Client: The target is the tellurite resistance protein TerB from Flavobacteriaceae, possibly one domain of it: MKSNENHWSKTELQIYILLLCANADSIETEEEMELIKSKTNMQTLKKLYNEYTGDSEDERLEKISKNLQFHDFTHMELMEFREEINEVFHADKKFTMMERNLDRILDNIIY

The starting nanobody, numbered sequentially along its chain, is: QVQLQESGGGLVQAGGSLRLSCAASGRTSNLNSMGWFRQAPGKEREFVTAILWDGDSTNYADSVKGRFTISRDNAKNTAYLQMNSLKPEDTAVYYCAGTGLLINTSEKFYRYWGQGTQVTVSS

Consultant: However plausible they seem, all structures and binding effects here are computed, not measured.

Client: Suppose the first trial swaps N to E at position 30 in CDR1 and I to E at position 103 in CDR3. Would that upgrade binding?

Consultant: No, the prediction is more of a wash. N30 only grazes the target's T74 and E77. E30 gains a backbone hydrogen bond to target K10 but puts a negative charge near E77. Position 103 trades packing against target K39 for a hydrogen bond to its backbone. Gains and losses may cancel, so the starting design remains the template, our best so far.

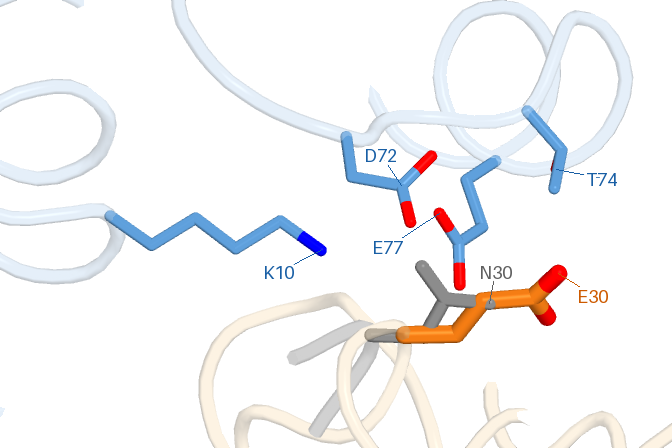
N to E at position 30 near target K10, D72, T74 and E77, with the old side chain gray, the new one orange and target residues blue. Only one of the repeated predictions is pictured each time, with dashes for its possible hydrogen bonds; some don't hold up in repeat predictions, and the text doesn't count them.

Client: What is the expected affinity change for L to M at position 102, in CDR3?

Consultant: A predicted decrease. L102 nestles against the target's T11, Q14, I15 and K39, and its backbone hydrogen-bonds to Q14. The variant cannot be placed reliably, but branched leucine may fit there better than flexible methionine.

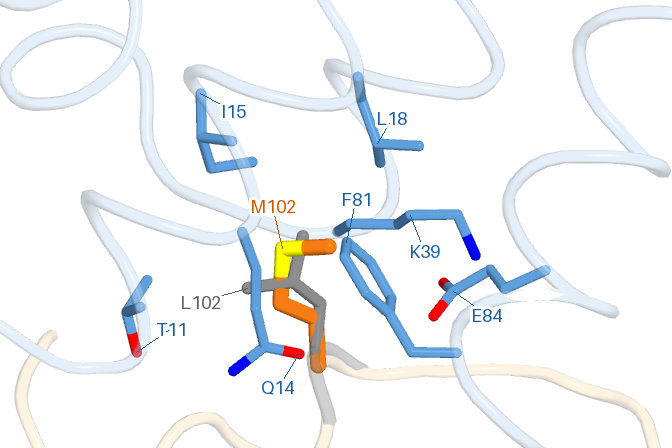
L to M at position 102, with target T11, Q14, I15 and K39.

Client: Should L to F at position 101 and I to L at position 103 go into affinity maturation?

Consultant: No, together they are predicted to undermine binding severely. In the template, L101 rests against the target's E80, F81 and E84, and I103 against K39. The variant's binding geometry is uncertain, and neither substitution can be singled out.

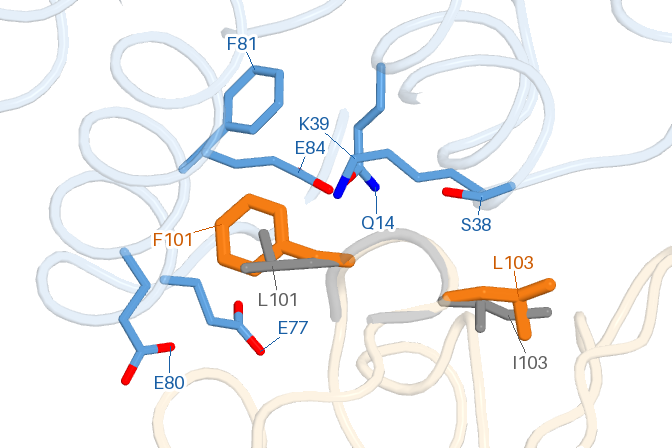
L to F at position 101 and I to L at position 103, overlaid on the template's pose, near target K39, E80, F81 and E84.

Client: Should I expect N to F at position 104, in CDR3, to boost binding?

Consultant: No, expect a decline. N104 hydrogen-bonds to the target's E87, which a phenylalanine side chain cannot do. That may be the cost, though the variant has no dependable modelled position.

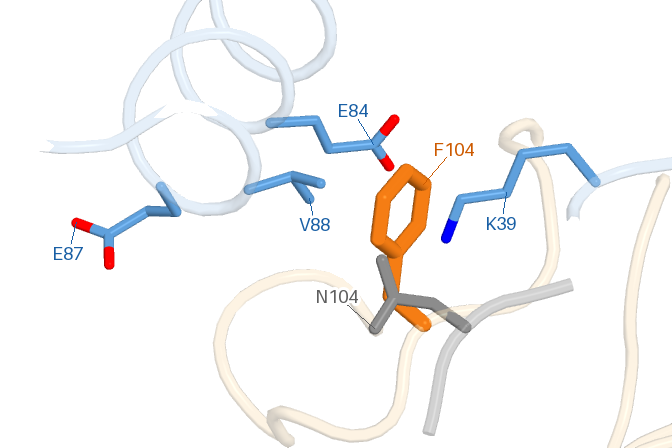
N to F at position 104, with target K39, E84, E87 and V88.

Client: Suppose someone swaps R to Y at position 27, in CDR1. Is that an upgrade?

Consultant: No, a large predicted downgrade. R27 forms a salt bridge with the target's D72. Where the variant sits is unclear, but neutral tyrosine cannot supply that charge pairing, which probably matters.

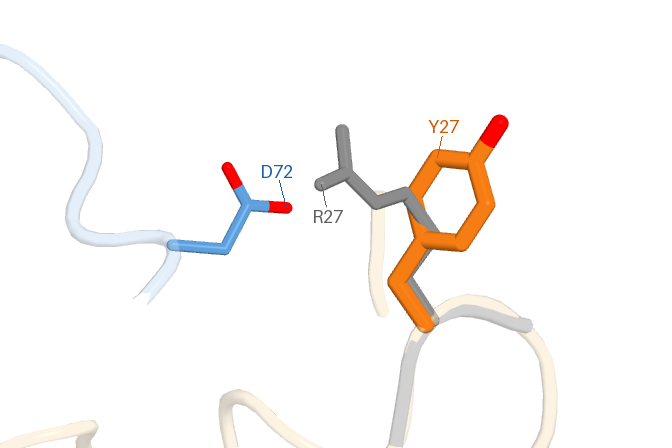
R to Y at position 27, overlaid on the template's pose, beside target D72.

Client: What affinity change is expected from L to V at position 101?

Consultant: A predicted decrease. Valine is still hydrophobic, but shorter, so it may not reach the target's F81 and the aliphatic stems of E80 and E84 as leucine does. Its own contacts are unresolved.

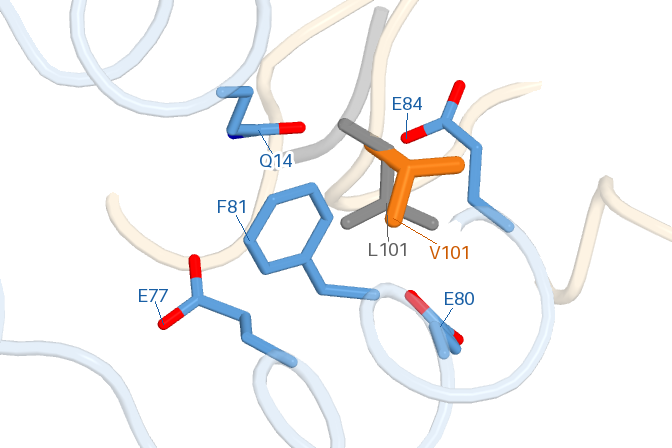
L to V at position 101, near target E80, F81 and E84.

Client: Do L to Q at position 52, in CDR2, and L to Q at position 101 belong in the maturation round?

Consultant: No, the predicted loss of binding is large. Polar amides replace the leucines that lie against the target's T40 and the patch around F81. Lost hydrophobic contact is plausible, but no trustworthy arrangement emerges, and the two effects cannot be separated.

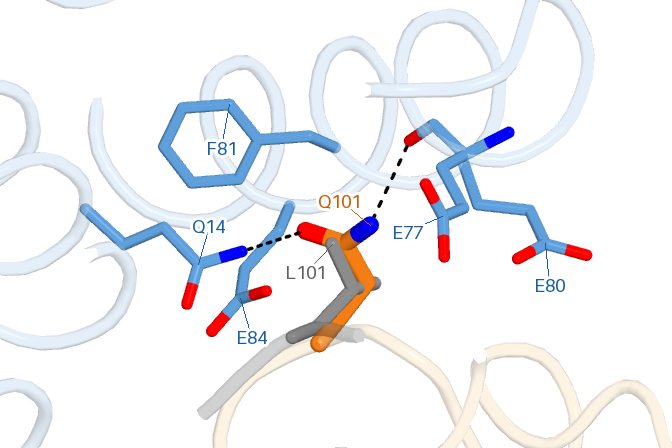
L to Q at position 101, with target Q14, E77, E80, F81 and E84.

Client: Is D to Y at position 54, in CDR2, likely to boost binding?

Consultant: No, a decline is predicted. D54 hydrogen-bonds to S9 in a target loop. A bulky ring may be a poor replacement for that carboxylate, although the variant's placement is too uncertain to tell.

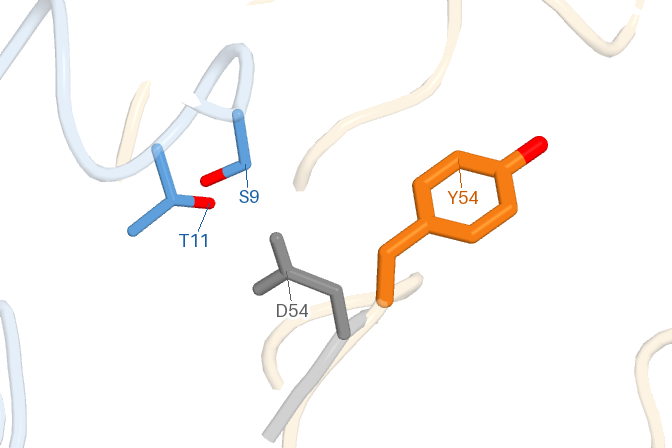
D to Y at position 54, beside target S9 and T11.

Client: Suppose the next trial uses L to A at position 101. Would that be an upgrade?

Consultant: No, a predicted downgrade. Alanine removes most of the side chain that meets the target's E80, F81 and E84. The new contacts are unknown, but as with valine, the space is presumably underfilled.

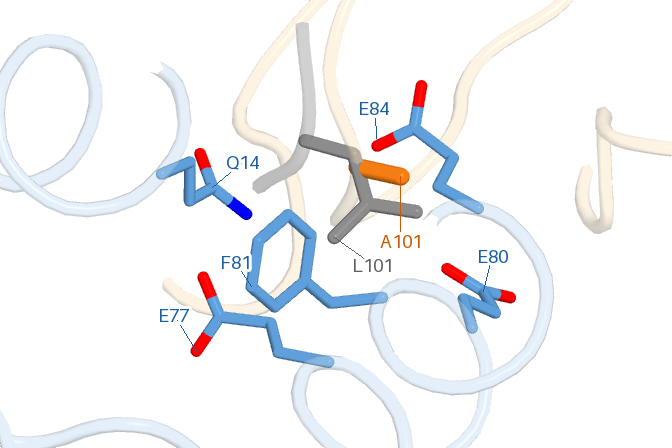
L to A at position 101, near target E80, F81 and E84.

Client: What is the expected affinity change for L to N at position 52 with D to E at position 54?

Consultant: A predicted increase, so this pair enters the template. Position 52 gives up leucine's contact with target T40, and asparagine only brushes T11. E54 keeps the hydrogen bond to target S9 and adds one to T11, perhaps through its extra reach. Elsewhere, the binder's D56 gains a bond to target N41, while its N59 loses one to the backbone of S38. Neither substitution can take the credit alone.

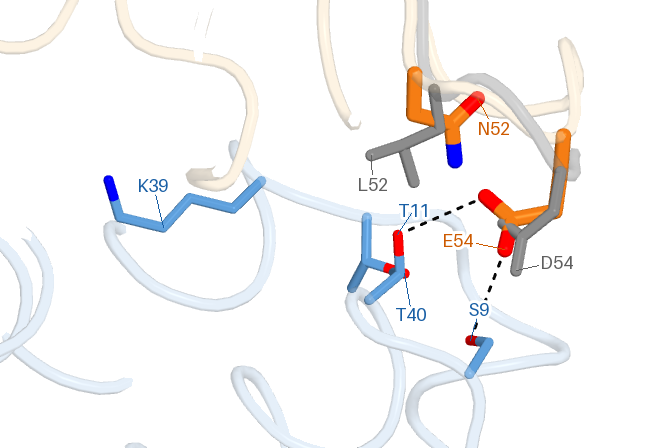
L to N at position 52 and D to E at position 54, with target S9, T11, K39 and T40.

Client: Should G to Q at position 55, in CDR2, go into maturation?

Consultant: Yes, it is predicted to boost binding and joins the template. Glycine makes no lasting contact, whereas Q55 hydrogen-bonds to the target's T40, T44 and N41 backbone. A long amide, able to donate and accept, seems suited to those threonine hydroxyls. The binder's N52 also gains a bond to T11, and its E54 to the backbone of K10 and T11, though its D56 and S57 lose theirs to N41.

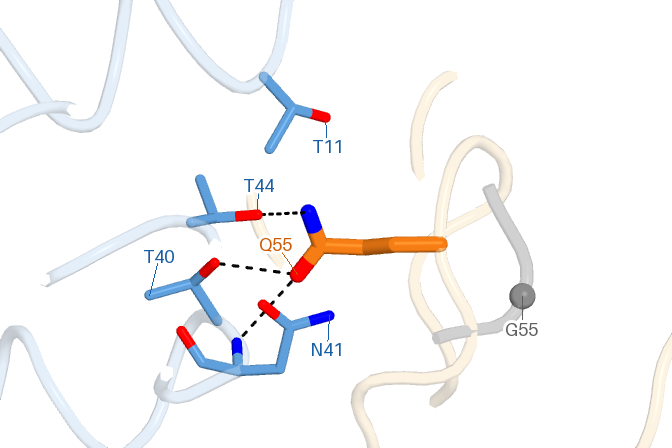
G to Q at position 55, with target T11, T40, N41 and T44.

Client: Should I expect a boost from N to D at position 52?

Consultant: No, expect a decline. Both residues hydrogen-bond to the target's T11, so that contact does not explain it. The binder's E54 loses its bond to the K10 backbone and its packing against T11, despite new contacts for Q55 and D56. Another negative charge near E54 may unsettle the loop.

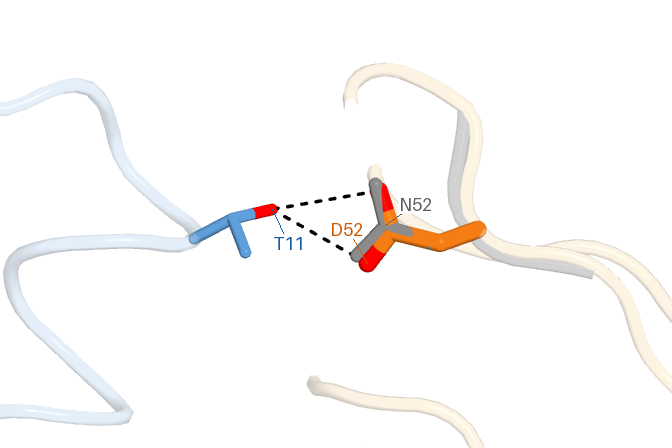
N to D at position 52, beside target T11.

Client: Suppose someone swaps in L to Y at position 101. Would binding be upgraded?

Consultant: No, the computed downgrade is large. Leucine lies against the target's E80 and F81, while tyrosine meets Q14, F73 and E77 instead. The binder's Q55 gains contacts, but its N32 and N52 lose hydrogen bonds to T11, and its E54 to the K10 backbone. The ring appears to shift the interface, suggesting that this site is selective for size and shape.

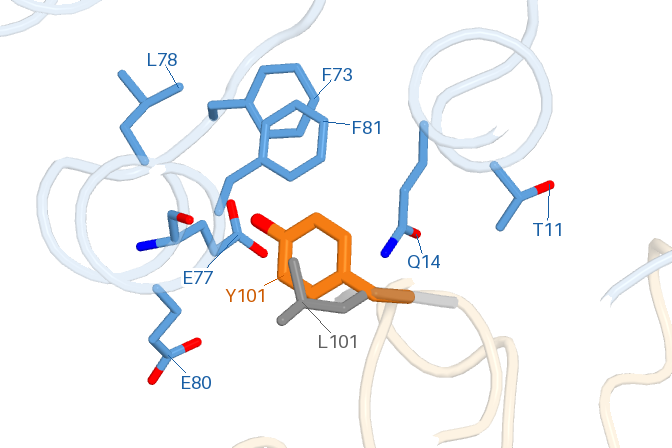
L to Y at position 101, with target Q14, F73, E77, E80 and F81.

Client: What affinity change do you expect for F to Y at position 109, in CDR3?

Consultant: A predicted increase, and it is carried into the template. F109 leans on the target's E83, E84 and E87. Y109 lies against E80 and E84 and hydrogen-bonds to E87, so the hydroxyl seems to suit this acidic helix while the ring still provides packing. In CDR1, S29 also gains a hydrogen bond to target D72, and N30 to K10 and E77.

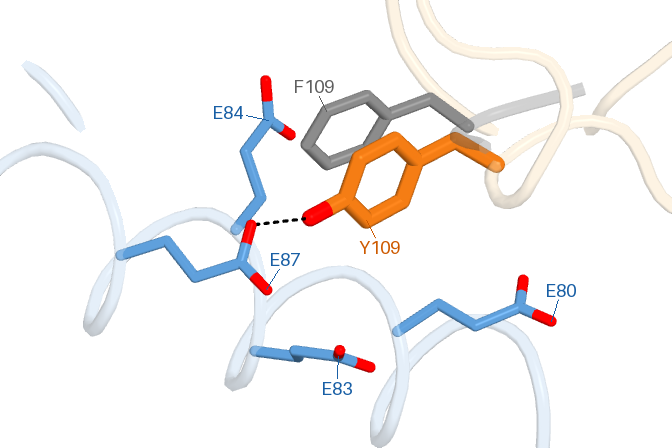
F to Y at position 109, with target E80, E83, E84 and E87.

Client: Should I to G at position 103 go into the maturation round?

Consultant: No, it undermines predicted binding. Glycine keeps the backbone hydrogen bond to the target's K39 but loses isoleucine's packing against it. The binder's S29, E54 and S57 lose hydrogen bonds too, possibly because a looser CDR3 holds the whole nanobody less firmly.

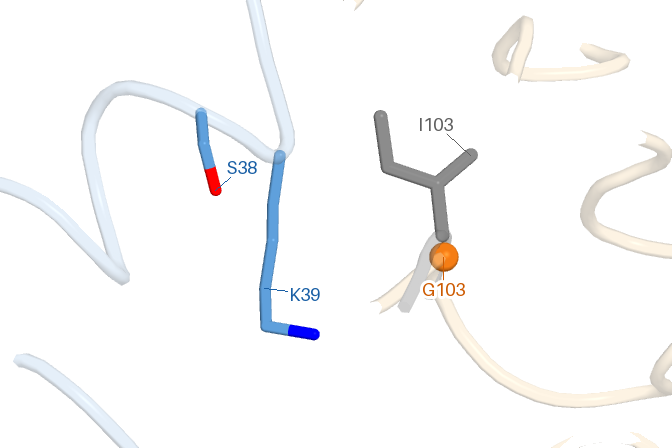
I to G at position 103, beside target S38 and K39.

Client: Should I expect N to Y at position 104 to boost binding?

Consultant: No, expect a steep decline. In this template N104 hydrogen-bonds to the target's E84. Tyrosine keeps that bond and adds packing, but the binder's L101 loses contact with E80, and its N30 and G100 lose bonds to E77 and K10, respectively. Given the phenylalanine result, an aromatic ring here may displace its neighbors.

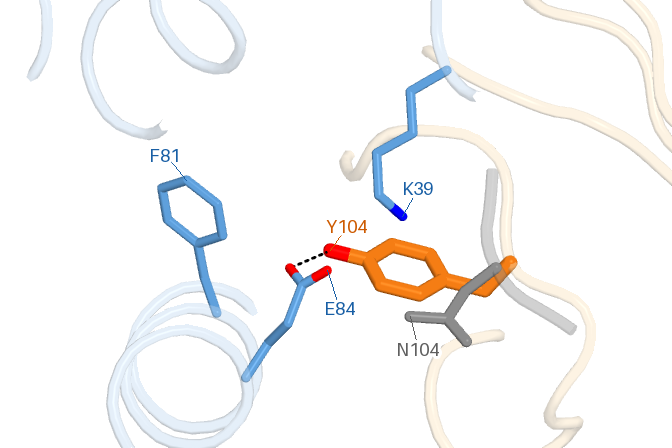
N to Y at position 104, with target K39, F81 and E84.

Client: Which design is best overall?

Consultant: The template carrying L to N at position 52, D to E at position 54, G to Q at position 55 and F to Y at position 109. It has a confidently modelled interface and far better predicted binding than the start: QVQLQESGGGLVQAGGSLRLSCAASGRTSNLNSMGWFRQAPGKEREFVTAINWEQDSTNYADSVKGRFTISRDNAKNTAYLQMNSLKPEDTAVYYCAGTGLLINTSEKYYRYWGQGTQVTVSS

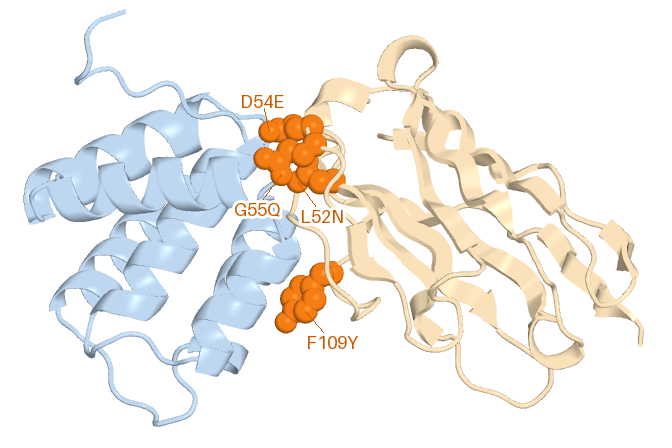
The final complex, with the target pale blue, the binder pale orange and the side chains that differ from the start as orange spheres.

Client: What does this target want from a binder?

Consultant: The predictions favor aliphatic side chains in CDR3, surrounded by polar contacts. Leucine suits position 101, against the target's F73, E77, E80 and F81, and position 102, against T11, Q14, I15 and K39. Isoleucine at 103 covers K39.

The target's acidic residues favor positive charges and hydrogen-bond donors: the binder's R27 for D72, N104 for E84 and Y109 for E87. Its K108 and R111 also form salt bridges there, though neither is varied in these trials. In CDR2, the predictions favor N52 and E54 facing the target's S9 to T11, and Q55 reaching T40 and T44.

They argue against shrinking or enlarging L101, methionine at 102, glycine at 103, aromatic rings at 104, tyrosine at 27 or 54, and aspartate at 52.